The binder covered a patch on the putative bacterial transcriptional regulatory protein pdtaR where helices offered a largely nonpolar surface, bordered by loops with charged side chains and exposed backbone. It was a helical minibinder of 66 residues.

Target sequence: MKRILLVEDDKHLQFLIREELVDEGYEVVIAGDGIEAMSLLQAEDARNPDLIILDIRMPRMDGFETMGHILKSRVDSPIIIHSAFSGYKNHPLTMAADAYVVKSHDFTRLKATVSELLGAKDSVYPALVAQAV

Starting binder sequence: PPDDEELSEEEKEAPREALERLKANPELSSKKNVRRLIKHFAGAMEERRWKNVAQFYRIAEVILAD

A model of the two together, with the target as the first chain:
């Protein structure tokens, strides 16, 4: 089972994204900011996440600092920047990441991006097939 | 003329040094996301995109901290 680290400070959005990703068969670990994210990444001999979803604007430790700490660490997971702002596509933080997804009420793009980066090429998501019909 | 996007010559030293340190560390520069950062950081320096340079430097500063 693939594990996703979701770094997001909005509790409501945390819940919604977790539900969507769990429905796709992923294990989801949530961090409310960069400090909590690094604590989780450094805790125990725990398995590194298979993918990280990172918000830019967060309290205490924002996405810039969090990205730096991740890149310094031995964690080499794909990173999705998940932002409310479409103008961040050419932003330095986004350019260091593997993908950029604008926050939306529709999680189709986020889920597709997660699937692509995790290399689940041979799996067909029932929700995607149903939406295409 | 200086504005919030222009760096002085002194202000350019730290970003340049940080970029060189990223390139010189094989463990960092072997990681794809760090290589991507190095590429775009260097490009921003060459193109005098100083606002972007400052933001790239902010990430690099964290990576290089002791």
């Amino acid at each position: 089972m693939k594990r996703i680290l979701l770094v997001e400070d909005d509790k409501h959005l945390q819940f919604l994204i977790r539900e969507e990703l769990v429905d796709e068969g992923y294990e989801v670990v949530i961090a409310g900011d960069g400090i909590e994210a690094m604590s989780l990444l450094q805790a125990e001999d725990a398995r590194n996440p298979d993918l990280i979803i990172l918000d830019i604007r967060m309290p205490r430790m924002d996405g810039f600092e969090t990205m730096g700490h991740i890149l310094k660490s031995r964690v080499d997971s794909p990173i999705i920047i998940h932002s409310a702002f479409s103008g961040y596509k050419n932003h330095p933080l986004t350019m260091a990441a593997d993908a950029y997804v604008v926050k939306s009420h529709d999680f189709t793009r986020l889920k597709a991006t997660v699937s692509e980066l995790l290399g689940a090429k041979d799996s067909v998501y029932p929700a995607l097939v149903a939406q295409a019909v | 003329p200086p504005d919030d996007e222009e760096l002085s010559e002194e202000e350019k030293e730290a970003p340049r040094e940080a970029l060189e340190r990223l390139k010189a560390n094989p463990e960092l520069s072997s990681k794809k996301n760090v290589r991507r950062l190095i590429k775009h950081f260097a490009g921003a320096m060459e193109e005098r995109r100083w606002k972007n340079v400052a933001q790239f430097y902010r990430i690099a500063e964290v990576i290089l901290a002791d």

All structures here were computed, so every effect on binding should be read as a prediction and not a measurement.

In the starting model, the binder's helix 4 lay across target F64, G68 and P92, while helix 3 met target L71, M95, A96 and D98. Mutations always refer to the binder. Each variant was made from, and compared with, the working design, meaning the best one up to that point.

## Variant 1: L37I and F56V

Binder L37, in helix 3, grazed target L71 and A96, and F56, in helix 4, rested on target P92. With isoleucine and valine in their places, predicted affinity was lower. I37 packed against A96, and V56 against P92 and L93, so lost contacts did not explain the result. Both new residues branch at the beta carbon, which may have suited the helices less well.

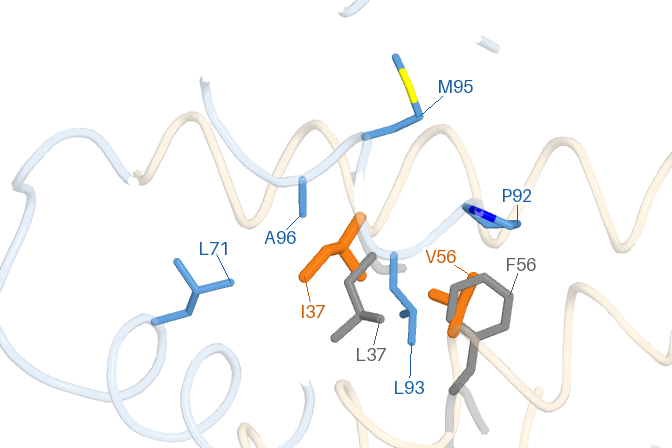
F56V and L37I near target L71, P92, L93, M95 and A96, with old side chains in gray, new ones in orange and target residues in blue. Only one of the repeated predictions is pictured each time, with dashes for its possible hydrogen bonds; the text follows the consensus of the predictions, so the two can differ.

## Variant 2: L28R and R58D

L28, in helix 2, lay at the fringe of target L71 and K72. R58, in helix 4, formed a salt bridge with target D62 and leaned on F64. Together, the mutations were predicted to be severely damaging, and the binder could not be placed reliably. Aspartate near D62 would turn attraction into repulsion, as might arginine near K72, so either could have been responsible.

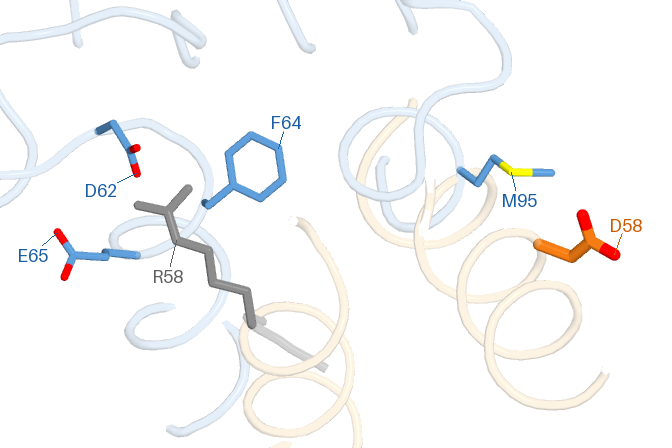
R58D, laid onto the earlier design's pose, near target D62, F64 and E65.

## Variant 3: N33K

N33, in helix 3, touched target L71 and hydrogen-bonded to D98 and the backbone of A96. Lysine was predicted to be tolerated, with no clear gain. It packed on L71 and I79, bonded to the backbone of D76 and S77, and paired with D98. Binder K32 lost its own salt bridge to D98, however, and R36 lost packing, so gains and losses probably cancelled. The starting design was retained.

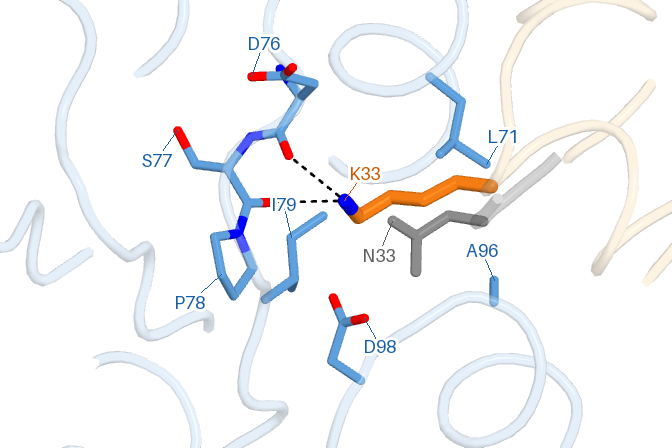
N33K among target L71, D76, S77, I79 and D98.

## Variant 4: K31N

K31, in the loop before helix 3, hydrogen-bonded to the backbone of target L71 and S73. Asparagine here was expected to enhance affinity, and the variant became the working design. N31 itself only brushed L71, V75 and D76, but binder E27 gained a salt bridge with target R74, and I59 reached target M67. Removing a long, positive side chain may have made room for R74 to approach.

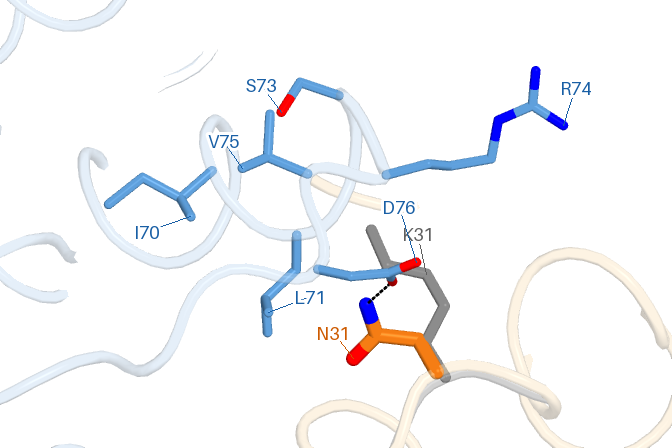
K31N beside target L71, S73, R74, V75 and D76.

## Variant 5: H40L and I63V

H40, in helix 3, sat against target M95, and I63, in helix 4, against G68 and L71. The modelled interface improved, and both mutations were carried forward. L40 covered A96 as well as M95, a good chemical match for leucine, while the smaller V63 kept the same partners. Binder N31 now engaged target R74, and N33 traded the backbone of A96 for that of V75. The binder may have settled closer to this loop, though neither mutation could be credited alone.

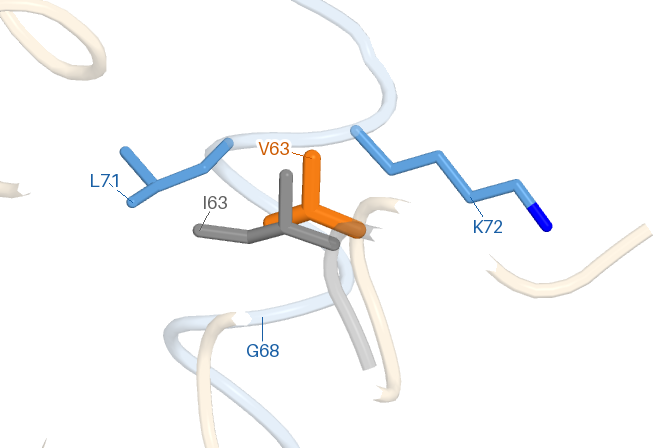
I63V facing target G68, L71 and K72.

## Variant 6: N33L

By now N33 packed on target L71 and hydrogen-bonded to the backbone of V75 and S77. Leucine was predicted to diminish binding sharply, and no dependable complex emerged. Although similar in size to asparagine, its side chain cannot form hydrogen bonds and probably left the target's backbone unsatisfied. The tolerated lysine had been able to bond to this loop.

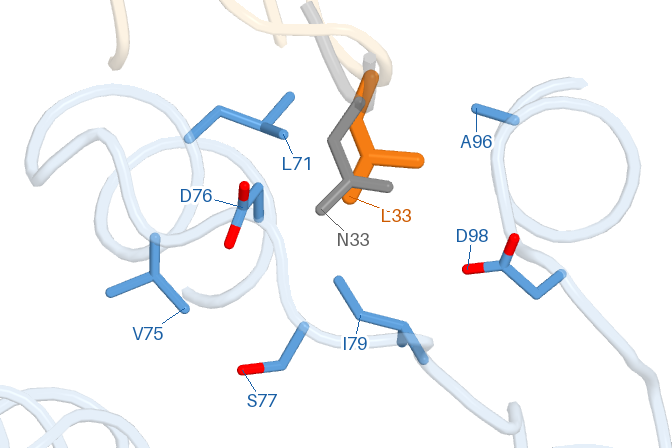
N33L near target L71, V75, S77 and D98.

## Variant 7: L40Y and R58Y

L40 covered target M95 and A96, while R58 paired with D62 and lay against F64. With tyrosine at both positions, predicted affinity was much lower. Y40 touched only M95, and Y58 kept F64 without the salt bridge. Binder L28 and N31 also let go of target R74. The bulky rings may have shifted the binder, but their effects could not be separated.

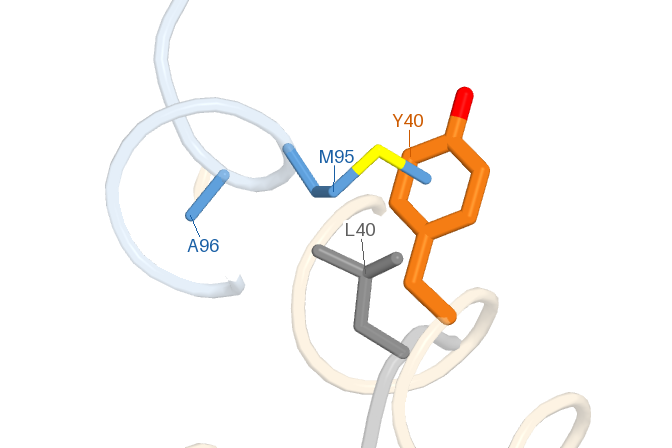
L40Y over target M95 and A96.

## Variant 8: E27L and V63T

E27, in helix 2, formed a salt bridge with target R74, and V63 packed on G68 and L71. Predicted affinity hardly moved, so the working design stayed as it was. L27 lay against R74, whose long side chain offers nonpolar surface. T63, shaped much like valine, kept L71 and hydrogen-bonded to the backbone of G68. Each new contact may have compensated for the one it replaced.

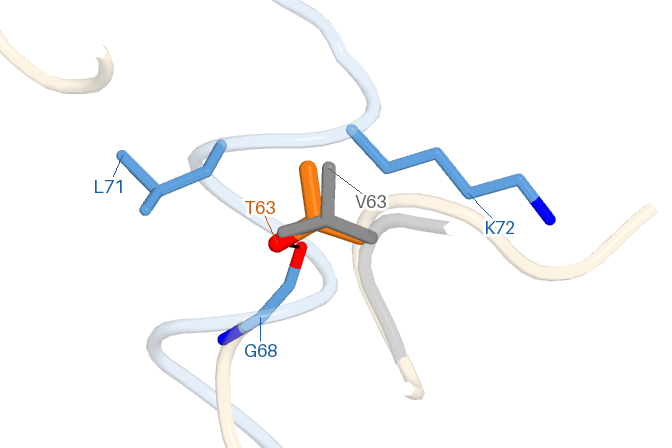
V63T next to target G68, L71 and K72.

## Variant 9: V63E

The valine resting on target G68 and L71 was next replaced by glutamate. The modelled interface deteriorated markedly. The binder adopted a different pose, in which E63 formed a salt bridge with target R74. The original site had accepted isoleucine, valine and threonine, but burying a charge against glycine and leucine was probably too costly.

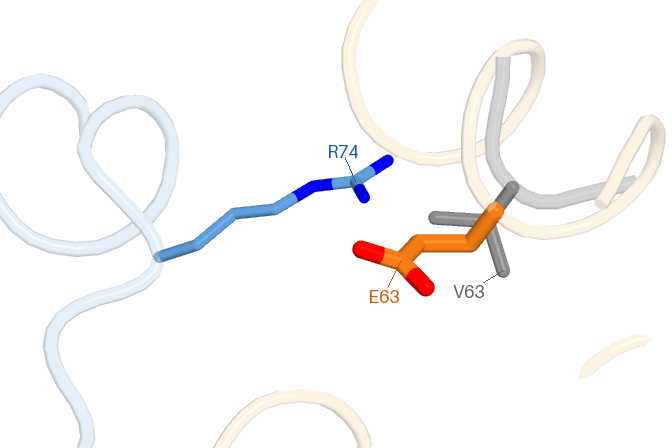
V63E and target R74, with the old binder laid onto the new pose.

## Variant 10: F56L and V62L

Both positions lay in helix 4, F56 on target P92 and V62 on target E65, G68 and H69. The pair of leucines was expected to reduce affinity. L56 still touched P92, as binder N52 now did, but L62 lost H69. An aromatic ring may have fitted proline better, or leucine may have been too long for the surface around G68.

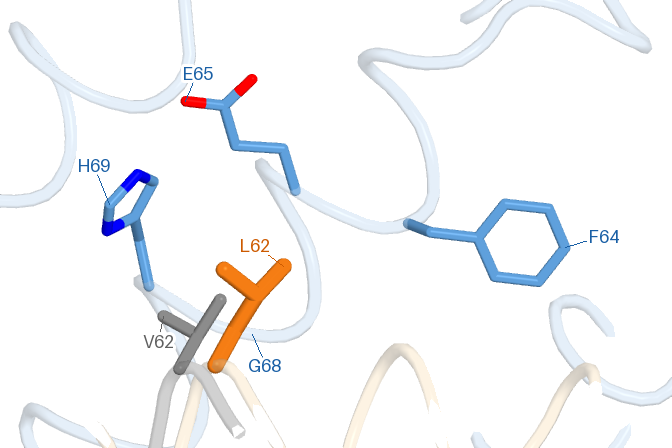
V62L against target F64, E65, G68 and H69.

## Variant 11: N33K and Q55E

N33 held target L71 and the backbone of V75 and S77, while Q55, in helix 4, packed on F64 and P92. This combination was predicted to be strongly damaging. K33 kept L71 and S77 and paired with D98, and E55 added a hydrogen bond to target H91, yet binder L28 and N31 lost R74. Lysine's earlier neutrality cast suspicion on a charge beside F64, but the binder had changed since then, and lysine might no longer have fitted.

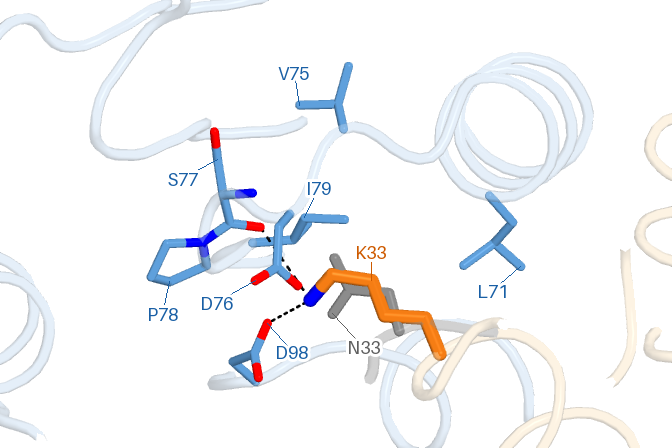
N33K alongside target L71, V75, S77 and D98.

## Variant 12: R36M

R36, in helix 3, packed on target A96 and A97, bonded to the backbone of A96 and formed a salt bridge with D98. Predicted affinity was far lower with methionine. M36 made only glancing contact with M95 and A96. Binder N33 took up bonds to A96 and D98, while L28 and N31 lost R74. Arginine's charged, hydrogen-bonding tip had apparently anchored the helix in a way that length alone could not.

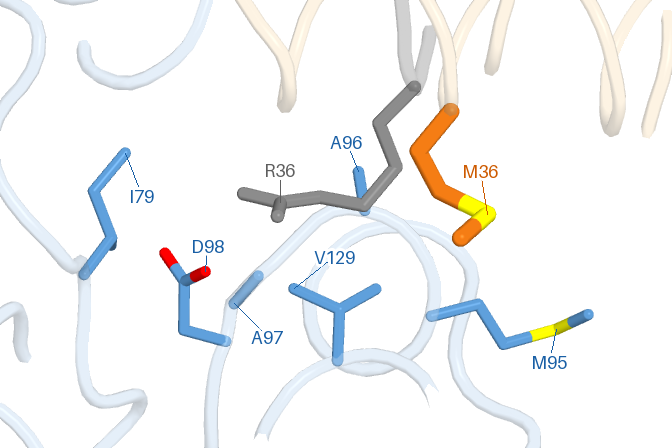
R36M near target M95, A96, A97 and D98.

## Variant 13: K32L and N33S

K32, in helix 3, lay against target D76 and paired with D98, and its neighbour N33 touched L71 and bonded to the backbone of V75 and S77. These mutations were expected to reduce affinity greatly, and the model gave no trustworthy placement. Leucine removed a positive charge from an acidic area, and serine may have been too short to reach the backbone.

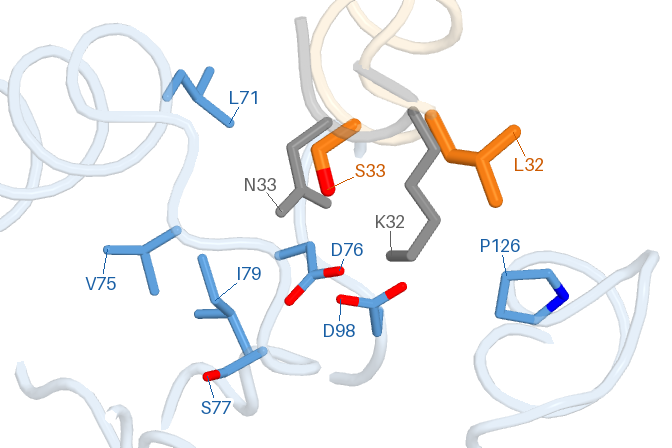
N33S and K32L near target L71, V75, D76, S77 and D98.

## Variant 14: N33Y and Q55F

Aromatic residues replaced N33, which sat by target L71, V75 and S77, and Q55, which lay on F64 and P92. A large loss of binding was predicted, with the binder's position left uncertain. Phenylalanine seemed chemically suited to its surroundings, so tyrosine crowding the target's loop was the likelier cause, though this variant could not establish it.

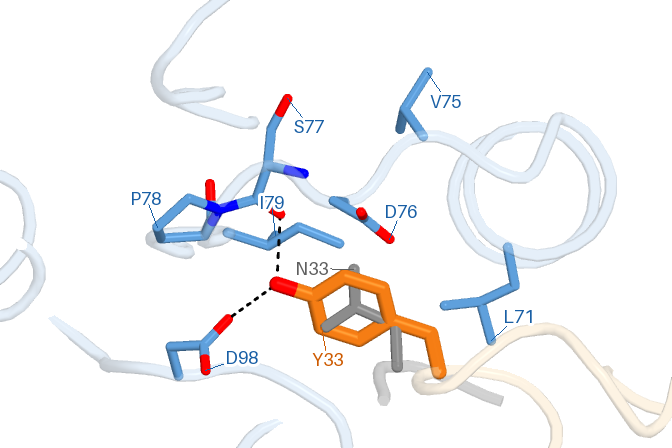
N33Y beside target L71, V75, S77 and I79.

## Variant 15: N31K and N33Y

N31 packed on target R74 and hydrogen-bonded to D76 and the backbone of R74 and V75, continuing the network that N33 made with V75 and S77. Changing both was predicted to diminish binding drastically, and no credible pose was found. Restoring lysine undid an earlier gain, and the repeated collapse with Y33 suggested that a large ring did not fit there.

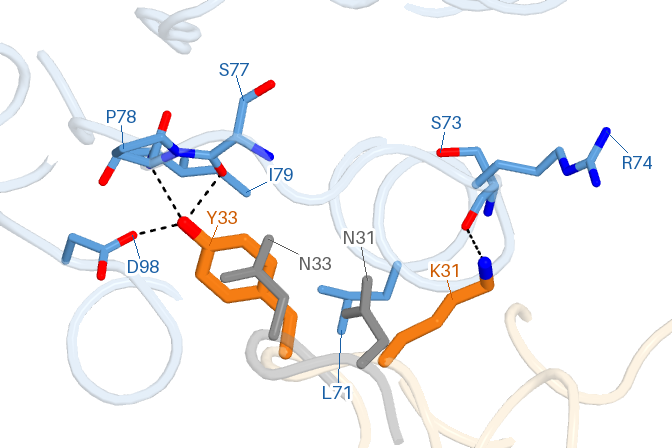
N33Y and N31K near target L71, S73, R74 and S77.

## Variant 16: A65E

Binder A65, in the tail after helix 4, hydrogen-bonded through its backbone to target K72. Glutamate left predicted affinity essentially unchanged and was not kept. The backbone bond persisted and no salt bridge formed, so the side chain probably contributed little, despite the opposite charge nearby.

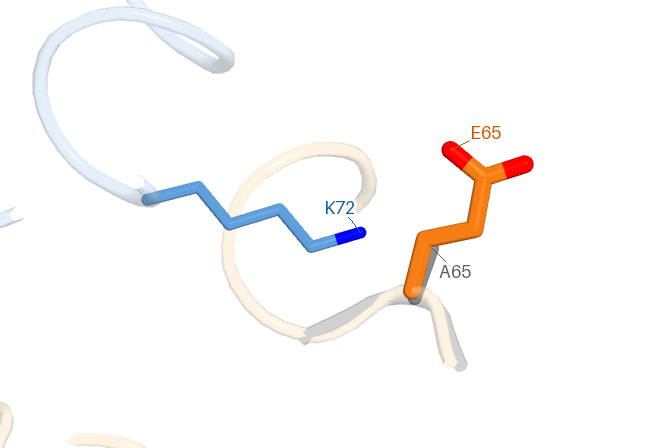
A65E next to target K72.

## Variant 17: K32R and Q55Y

K32 touched target D76 and paired with D98, while Q55 rested on F64 and P92. The two mutations were predicted to be advantageous, and both entered the working design. R32 and Y55 kept the same partners, so the contacts alone did not explain the gain. Arginine can engage a carboxylate more extensively than lysine, and tyrosine offers a broad face to phenylalanine and proline. Either or both may have helped.

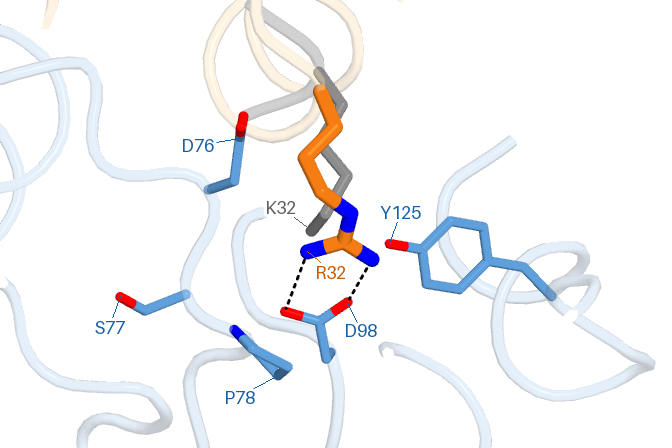
K32R near target D76, S77 and D98.

## Variant 18: R32V and V62Q

R32 lay on target D76 and formed a salt bridge with D98, and V62 packed against target E65, G68 and H69. Predicted affinity was far lower, and the complex could not be modelled with confidence. As with K32L, the positive charge facing D98 had been removed, but a longer, polar residue over G68 could also have contributed.

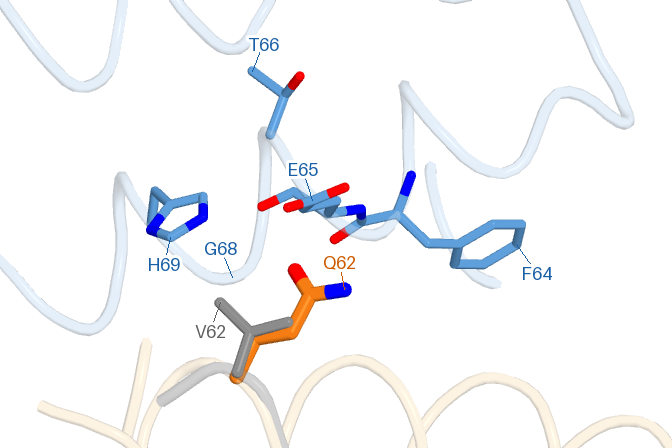
V62Q, laid onto the earlier design's pose, near target E65, G68 and H69.

## The resulting design and its interface

Variant 17 was the best overall, carrying K31N, K32R, H40L, Q55Y and I63V. Its predicted affinity was much higher than that of the starting design, and its interface was modelled with confidence.

Final binder sequence: PPDDEELSEEEKEAPREALERLKANPELSSNRNVRRLIKLFAGAMEERRWKNVAYFYRIAEVVLAD

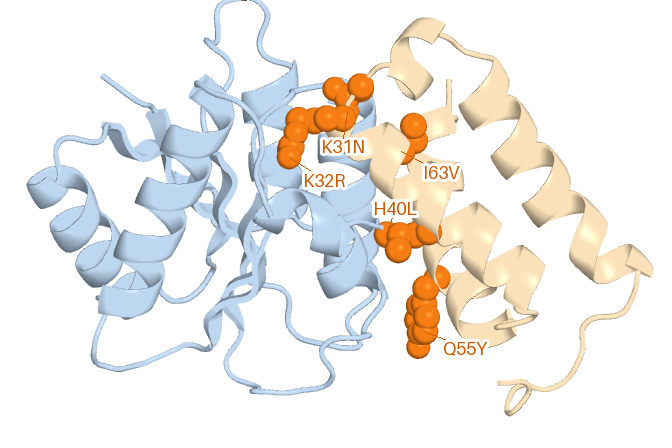
The whole final complex, with the target in pale blue, the binder in pale orange and side chains that differ from the start as orange spheres.

Along the target's loops, the predictions favored polar, well-matched side chains. Binder R36 and a positive residue at 32 met target D98, while N31 and N33 hydrogen-bonded to the backbone from R74 to S77. The clearest evidence came from single mutations: asparagine was preferred to lysine at 31, and nonpolar replacements at 33 or 36 were very costly. Binder L28 and N31 also rested on target R74, a contact lost in several poor variants.

On the helical surface, the predictions favored nonpolar packing scaled to the available space. Binder Y55, F56 and I59 covered the region of target F64, M67 and P92, and L40 covered M95 and A96. Compact valines at 62 and 63 lay over target G68. These preferences were less certain, because most came from paired mutations. Binder positions 27 and 65 appeared more permissive.

The models argued against a charge at binder position 63, a leucine or large ring at 33, and loss of the positive charges facing target D98. More tentatively, they disfavored longer side chains at 62 and replacing the arginine at 58. A new hydrogen bond or salt bridge offered no predicted benefit when it came at the expense of contacts that already held the binder in place.